# Tuning a nanobody against a DUF6984 protein

The target is a DUF6984 domain-containing protein from Chitinophagaceae.

Target sequence: MARPIKEEERALIAYLLTKVKDGQRYAIPDDVESLGEAGIQFTQKGEHAADLVEAEYTDSDGRAVFITLTANDAGALYELDLWKVDFSRLQSYPTPGEIRFEE

Starting nanobody, numbered sequentially along the chain: QVQLVETGGGLVQPGGSLRLSCTASGFIPYLRQENWVRQAPGKGLEWLSSIALKTGRTLYADSVKGRFTISRDNAKNTLYLQMNSLQPDDTAVYFCAKRGLPRRGGPRLYWGQGTQVTVSS

The predicted pose of the binder on its target:
Amino acid sequence: MARPIKEEERALIAYLLTKVKDGQRYAIPDDVESLGEAGIQFTQKGEHAADLVEAEYTDSDGRAVFITLTANDAGALYELDLWKVDFSRLQSYPTPGEIRFEE
Amino acid sequence: QVQLVETGGGLVQPGGSLRLSCTASGFIPYLRQENWVRQAPGKGLEWLSSIALKTGRTLYADSVKGRFTISRDNAKNTLYLQMNSLQPDDTAVYFCAKRGLPRRGGPRLYWGQGTQVTVSS
């Protein structure tokens, strides 16, 4: 079921896209679907085609959370996936300042 | 239907070593992370280690850091857990879990049936 995108989600996605080559070409929809507890399914159309960026942050309980933003085969945003290593519930949604990229 | 199969468990003396392997019976689309988890008798699940496939980044629970090593062989598509300096409290059923891209209504994680590791003092 579609829902309005949250401001914290839009801010994270916009920040991640600054790290993507030509990232400004990707539109961030105003309505999205939830993907699990914390993620987003941007569209049901197409299939996964590319990982645009991978990042991580440390949740407030000290556990690592991996973040992946993807595109489909039509060049649109596909999924925003957040995976916490110990499978527990996300305690705090990341802000752009908390995001780290692996070297 | 994809099944994960763990092998390499068994009985070992304290201080010993074992290497667990995990293979899949079929293709897991968009596999992103692979994990080892254990369940000791009468206890809940305990996450041990993870590896992110794209970056090779590894993570460990404090209880096993320095003793256990997660790795994979990309050519054989096989996940490993090297367990050294085993102690009686490492006795548990060990499961691999593999995470792909989530789909609406589909599984985010694939689990194995587990392999028993027994460390007898």

All structures and binding outcomes here are computed predictions, not measurements.

## CDR1 and the acidic patch at target Asp51

Trial 1 changes binder Arg32 to Tyr, which is predicted to make the binder less sticky. Arginine forms a salt bridge with target Asp51, hydrogen-bonds to His48 and rests against Thr68. Tyrosine lacks the charge for that bridge, but the variant cannot be placed reliably, so its contacts are unknown. The starting design remains the parent sequence, on which the next mutation is made.

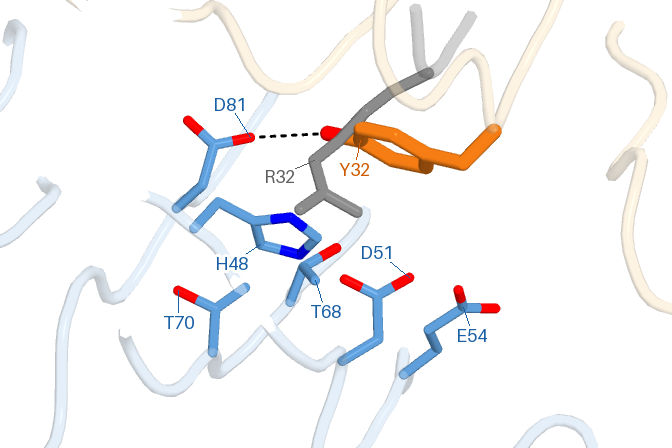
Binder Arg32 (gray) to Tyr (orange), with target residues including His48, Asp51 and Thr68 in blue. Only one of the repeated predictions is pictured each time, with dashes for its possible hydrogen bonds; only those that persist from model to model count as bonds in the text.

## CDR2 beside target Phe66

In trial 2, the binder bearing Leu59 to Val is predicted to engage the target more tightly than the parent sequence. Leucine lies against target Phe66, whereas valine touches Val85. Binder Ala52 now meets Phe66 and binder Trp47 reaches target Arg63, suggesting that the shorter side chain lets its neighbors settle closer. Val59 is carried forward.

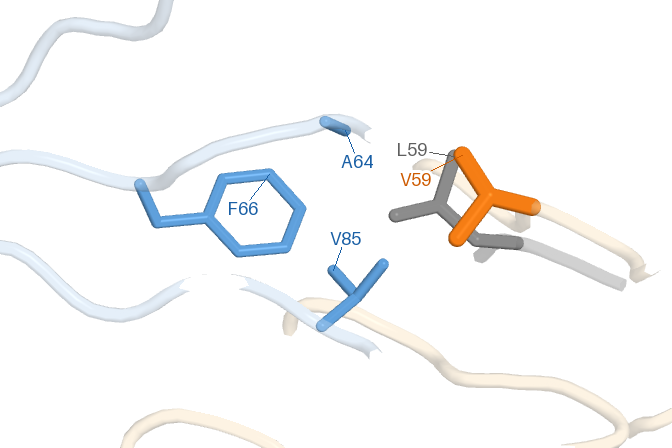
Binder Leu59 to Val, with target Ala64, Phe66 and Val85.

## The loops over the target's acidic strands

Trial 3, binder Arg99 to Lys, is computed to reduce affinity. Both side chains pair with target Asp81 and lean on Trp83, so the contacts do not explain the loss.

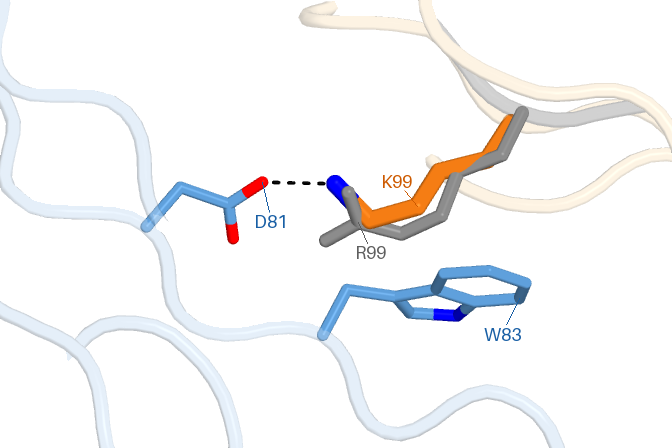
Binder Arg99 to Lys, with target Asp81 and Trp83.

Trial 4 repeats Arg32 to Tyr, now alongside Val59, and the binder is expected to bind far less avidly. Here arginine bridges to target Asp51 and Glu54, while tyrosine only grazes the surface. The effect spreads: binder Asn35 leaves target Phe87, and binder Trp47 loses its hydrogen bond to the backbone of target Val85.

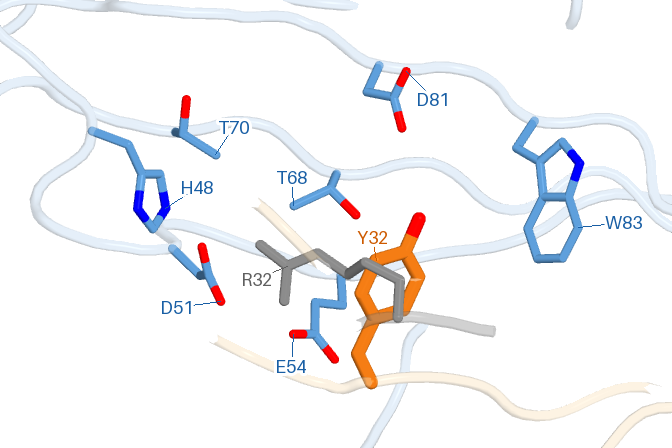
Binder Arg32 to Tyr, with target Asp51, Glu54, Thr68 and Trp83.

Trial 5 combines binder Arg57 to Val with Pro102 to His, and the predicted effect is to reduce binding. Valine gives up the salt bridge to target Glu56. Histidine gains a contact with target Leu35, but binder Arg103 loses its bridge to target Glu47. The lost charge pairs may outweigh the new packing, though neither mutation can be singled out.

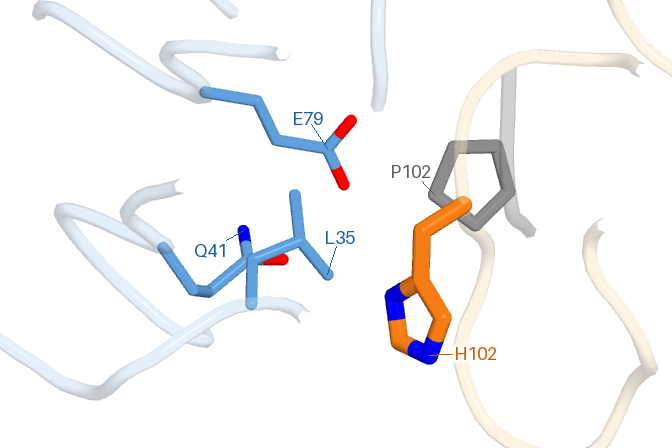
Binder Pro102 to His, with target Leu35, Gln41 and Glu79.

For trial 6, binder Arg99 to Phe with Leu101 to Asp, the computed verdict is much worse binding. In the parent sequence, both residues contact target Asp81. The variant has no dependable pose, but removing a positive charge and adding a negative one beside that acid plausibly turns attraction into repulsion.

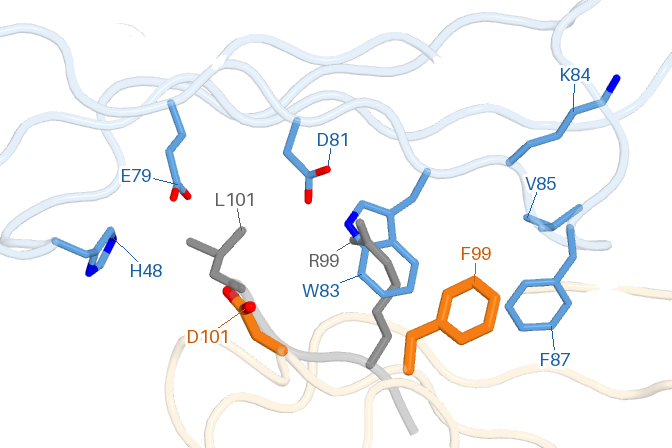
Binder Arg99 to Phe and Leu101 to Asp, with target Glu79, Asp81 and Trp83.

In trial 7, Arg32 to His renders the binder stickier in the prediction. Salt bridges to target Asp51 and Glu54 give way to hydrogen bonds with Asp51 and Thr68, plus packing against Glu54 and Thr68. A few contacts fade elsewhere, but binder Arg103 gains a backbone hydrogen bond with target His48, and binder Arg108 bridges to target Asp81. A compact polar fit may matter more here than charge alone. His32 joins the parent sequence.

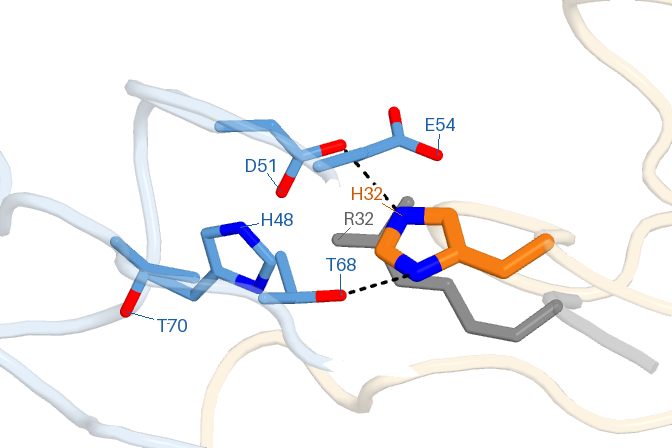
Binder Arg32 to His, with target Asp51, Glu54 and Thr68.

## Around target His48 and Glu102

The binder bearing Pro102 to Leu, trial 8, is modelled to engage far less tightly than the parent sequence. Either residue merely brushes target His48, but binder His32 and Leu101 lose interactions with target Thr68. Proline restricts the backbone, so it may serve to hold CDR3 in shape.

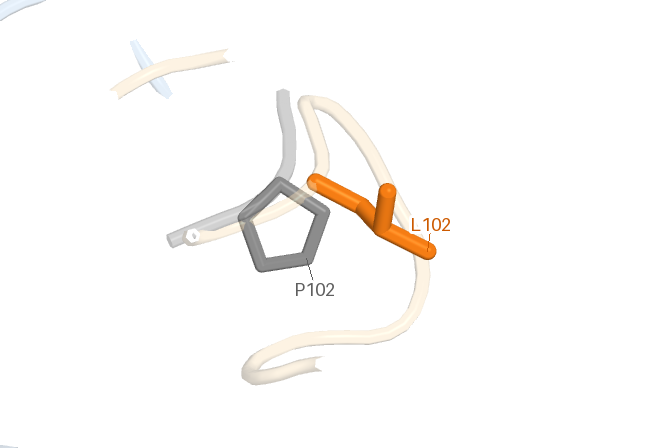
Binder Pro102 to Leu, with no target residue near enough to draw.

Trial 9, binder Gln33 to Arg with Thr55 to Asn, sharply lowers predicted affinity. Arginine keeps glutamine's contacts with target Phe66 and Trp83 and adds a salt bridge to Glu102, while asparagine loosens threonine's contact with that same glutamate. In the binder's framework, Val37 and Trp47 lose packing against target Phe87, Arg63 and Asp86. A new salt bridge does not guarantee a better interface.

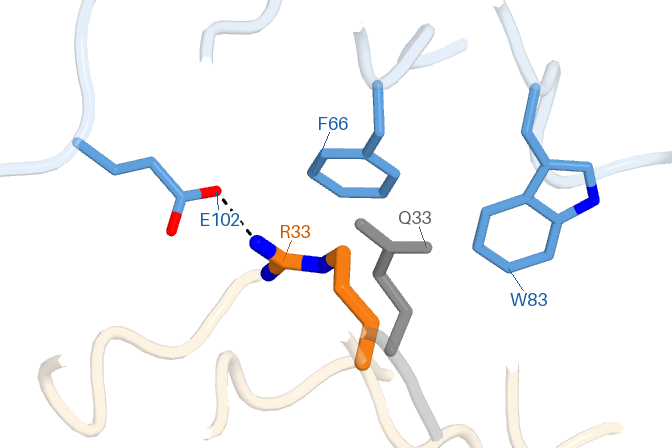
Binder Gln33 to Arg, with target Phe66, Trp83 and Glu102.

With Arg57 to Leu and Val59 to Leu in trial 10, the binder is expected to bind much less avidly. The pair removes the charge facing target Glu56 and enlarges the side chain that now sits against target Ala64. Either could hurt, and the pose is too uncertain to show new contacts.

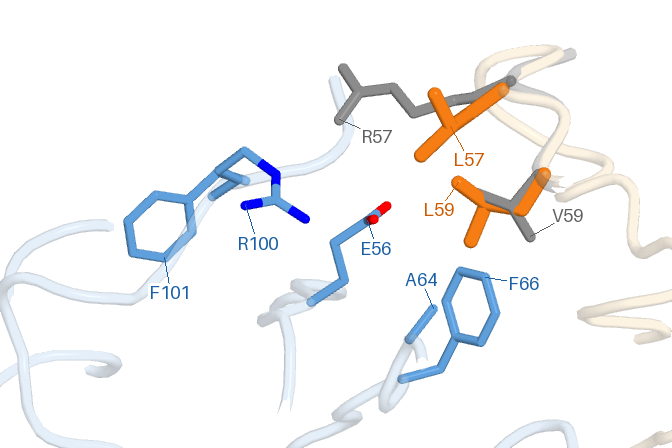
Binder Arg57 to Leu and Val59 to Leu, overlaid on the parent's pose, with target Glu56, Ala64 and Phe66.

Trial 11 takes binder Tyr30 to Thr, which greatly reduces predicted binding. Both touch target His48, but only tyrosine hydrogen-bonds to the target backbone at His48 and Ala49. Threonine also has a hydroxyl, though probably on too short a side chain to reach.

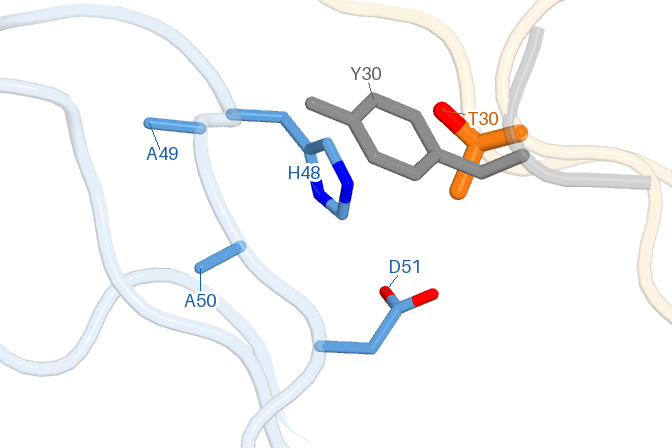
Binder Tyr30 to Thr, with target His48 and Ala49.

## Opposite target Asp51 and Asp81

For trial 12, binder His32 to Lys with Arg99 to Lys, the computed verdict is improved binding. Lys32 forms salt bridges with target Asp51 and Glu54 while keeping histidine's packing against Glu54 and Thr68. Lys99 retains arginine's contacts with target Asp81 and Trp83.

Since Arg99 to Lys alone was unfavorable earlier, Lys32 is the likelier contributor, but the parent sequence has changed and no variant isolates it. Both lysines are carried forward.

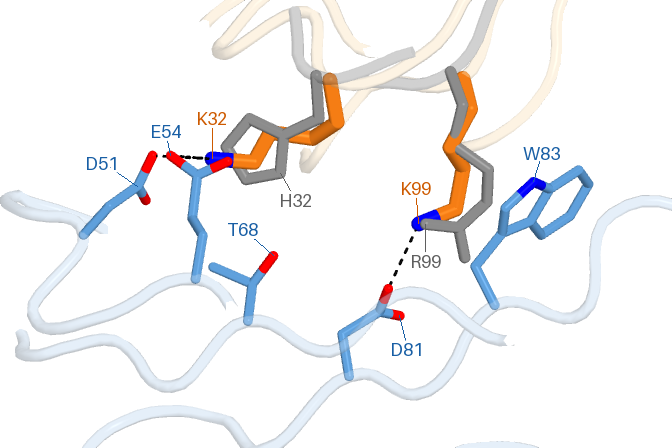
Binder His32 to Lys and Arg99 to Lys, with target Asp51, Glu54, Asp81 and Trp83.

## CDR2 packing and the CDR3 loop

In trial 13, Val59 to Leu with Pro102 to Leu leaves the modelled binder far less sticky. Position 59 moves from target Ala64 to Phe66, and position 102 trades a faint touch on target His48 for contacts with Leu35 and Asp81. The whole pose shifts, and binder Lys32, Trp47 and Ala52 each lose some packing, perhaps the price of accommodating the leucines.

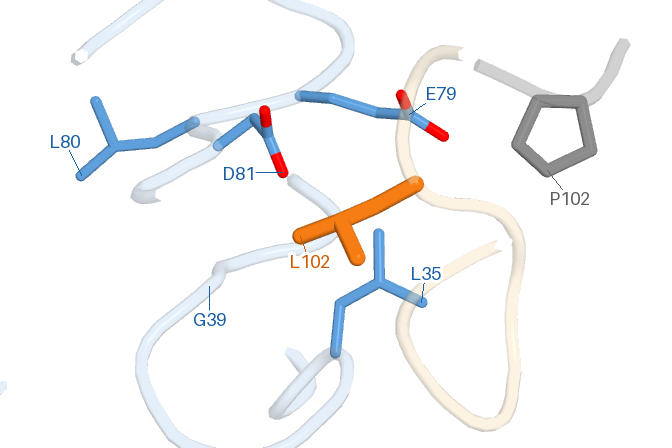
Binder Pro102 to Leu, with the parent overlaid on the new pose, near target Leu35, Glu79 and Asp81.

Trial 14's binder, bearing Leu53 to Ala and Pro102 to Leu, is predicted to hold the target much less tightly. Neither position makes substantial contact before or after. Yet binder Arg108 loses its salt bridges to target Glu79 and Asp81, which would fit a change in loop shape.

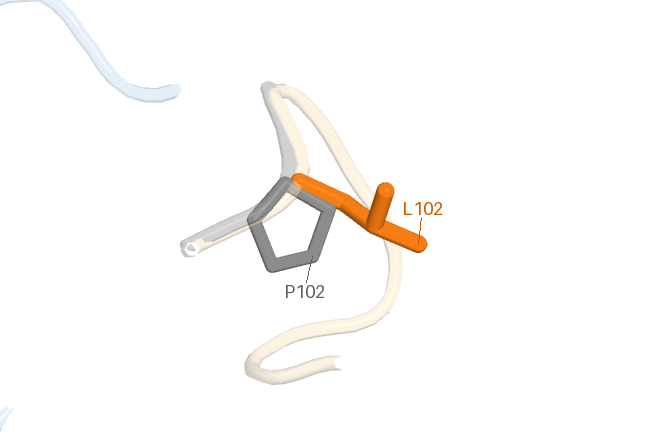
Binder Pro102 to Leu, with no target residue in drawing range.

Trial 15, binder Val59 to Leu alone, strongly reduces computed affinity. The side chain again exchanges target Ala64 for Phe66, and binder Arg103 loses a backbone hydrogen bond to target Tyr78. Valine seems the better fit, although these modest changes hardly explain so large a drop.

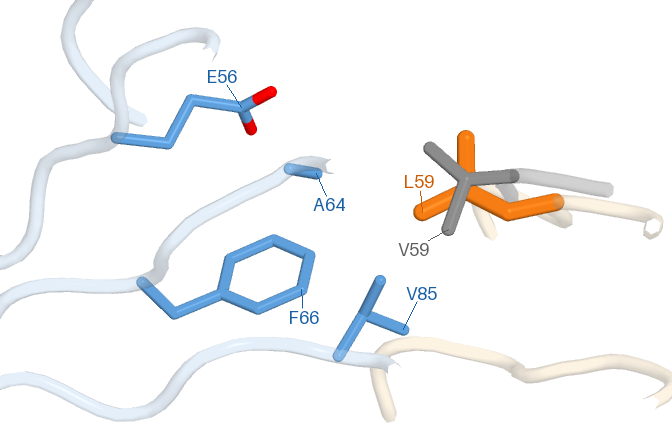
Binder Val59 to Leu, with target Ala64, Phe66 and Val85.

With Val59 to Leu and Gly100 to Ala in trial 16, the binder is expected to bind about as before. Leucine leaves target Ala64 for both Phe66 and Val85, and binder Asn35 regains target Phe87. Position 100 has no consistent target contact in either form, so comparison with trial 15 suggests that alanine offsets the leucine indirectly. The parent sequence stays unchanged.

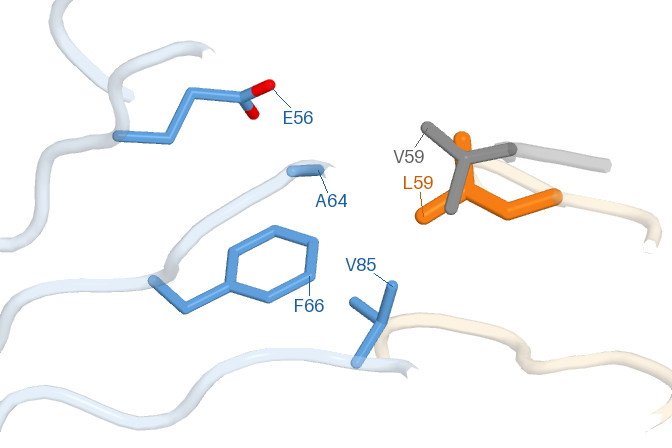
Binder Val59 to Leu, with target Glu56, Ala64, Phe66 and Val85.

Trial 17 makes binder Pro102 to Leu on its own, and the predicted effect is a steep fall in binding. Where proline skims target His48, leucine settles against Leu35. Over in CDR1, binder Tyr30 loses its hydrogen bond to target His48, and binder Lys32 loses its packing against target Glu54 and Thr68. Again, proline appears to support contacts made by other residues.

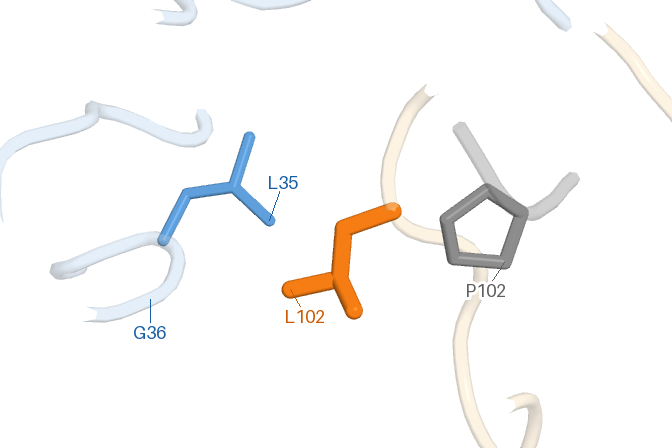
Binder Pro102 to Leu, with the parent overlaid on the new pose, near target Leu35 and Gly36.

For trial 18, binder Lys99 to Gln with Arg103 to Ile, the computed verdict is much weaker binding. The original residues form salt bridges with target Asp81 and Glu47, respectively, and neither neutral replacement can do so. That is a plausible cause, but no trustworthy pose emerges to confirm it.

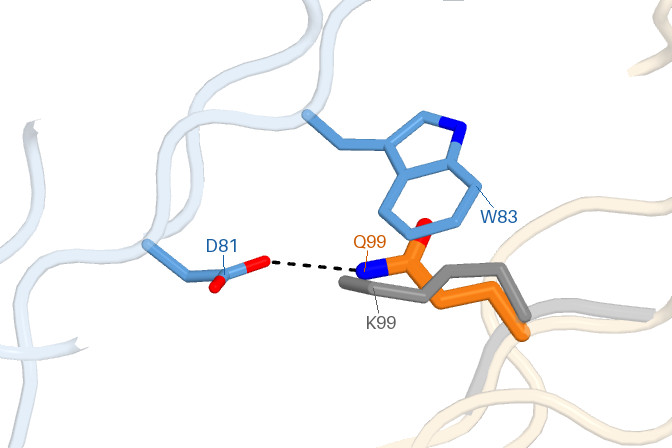
Binder Lys99 to Gln, with target Asp81 and Trp83.

## The whole interface

The best design comes from trial 12 and is predicted to bind far better than the start. Its net mutations are Arg32 to Lys, Leu59 to Val and Arg99 to Lys.

Final sequence: QVQLVETGGGLVQPGGSLRLSCTASGFIPYLKQENWVRQAPGKGLEWLSSIALKTGRTVYADSVKGRFTISRDNAKNTLYLQMNSLQPDDTAVYFCAKKGLPRRGGPRLYWGQGTQVTVSS

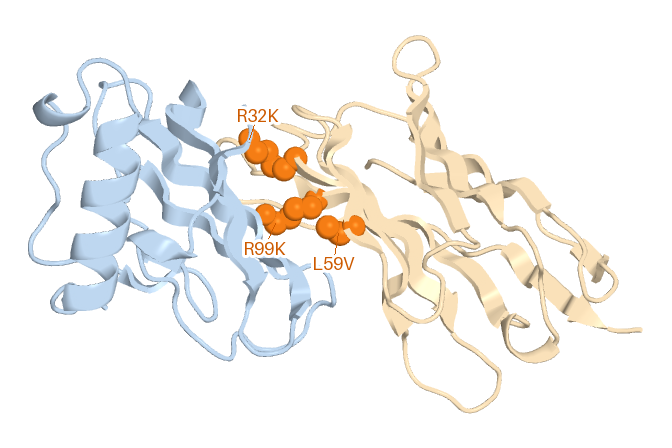
The final complex, with the target pale blue, the binder pale orange and side chains that differ from the start as orange spheres.

The predictions favor a binder that meets this target's acids with positive charges. Binder Lys32 pairs with target Asp51 and Glu54, binder Arg57 with target Glu56, and binder Lys99, Arg103 and Arg108 together cover target Glu47, Glu79 and Asp81. Position 32 seems best served by a side chain that both bonds to Asp51 and packs closely, as lysine and histidine do. At 99, the predictions favor a positive charge without establishing lysine over arginine.

Around those charges, the favored binder keeps Tyr30 to reach the target backbone at His48, compact Val59 against target Ala64, and Pro102, probably for loop shape. Its hydrophobic Val37, Trp47, Leu109 and Trp111, never mutated here, cover the target's patch of Trp83, Val85 and Phe87.

The predictions disfavor tyrosine at binder position 32, threonine at 30, leucine at 102, and leucine at 59 unless Ala100 accompanies it. Every variant that removes the positive charge at 57, 99 or 103 also fares worse, although each carries a second mutation.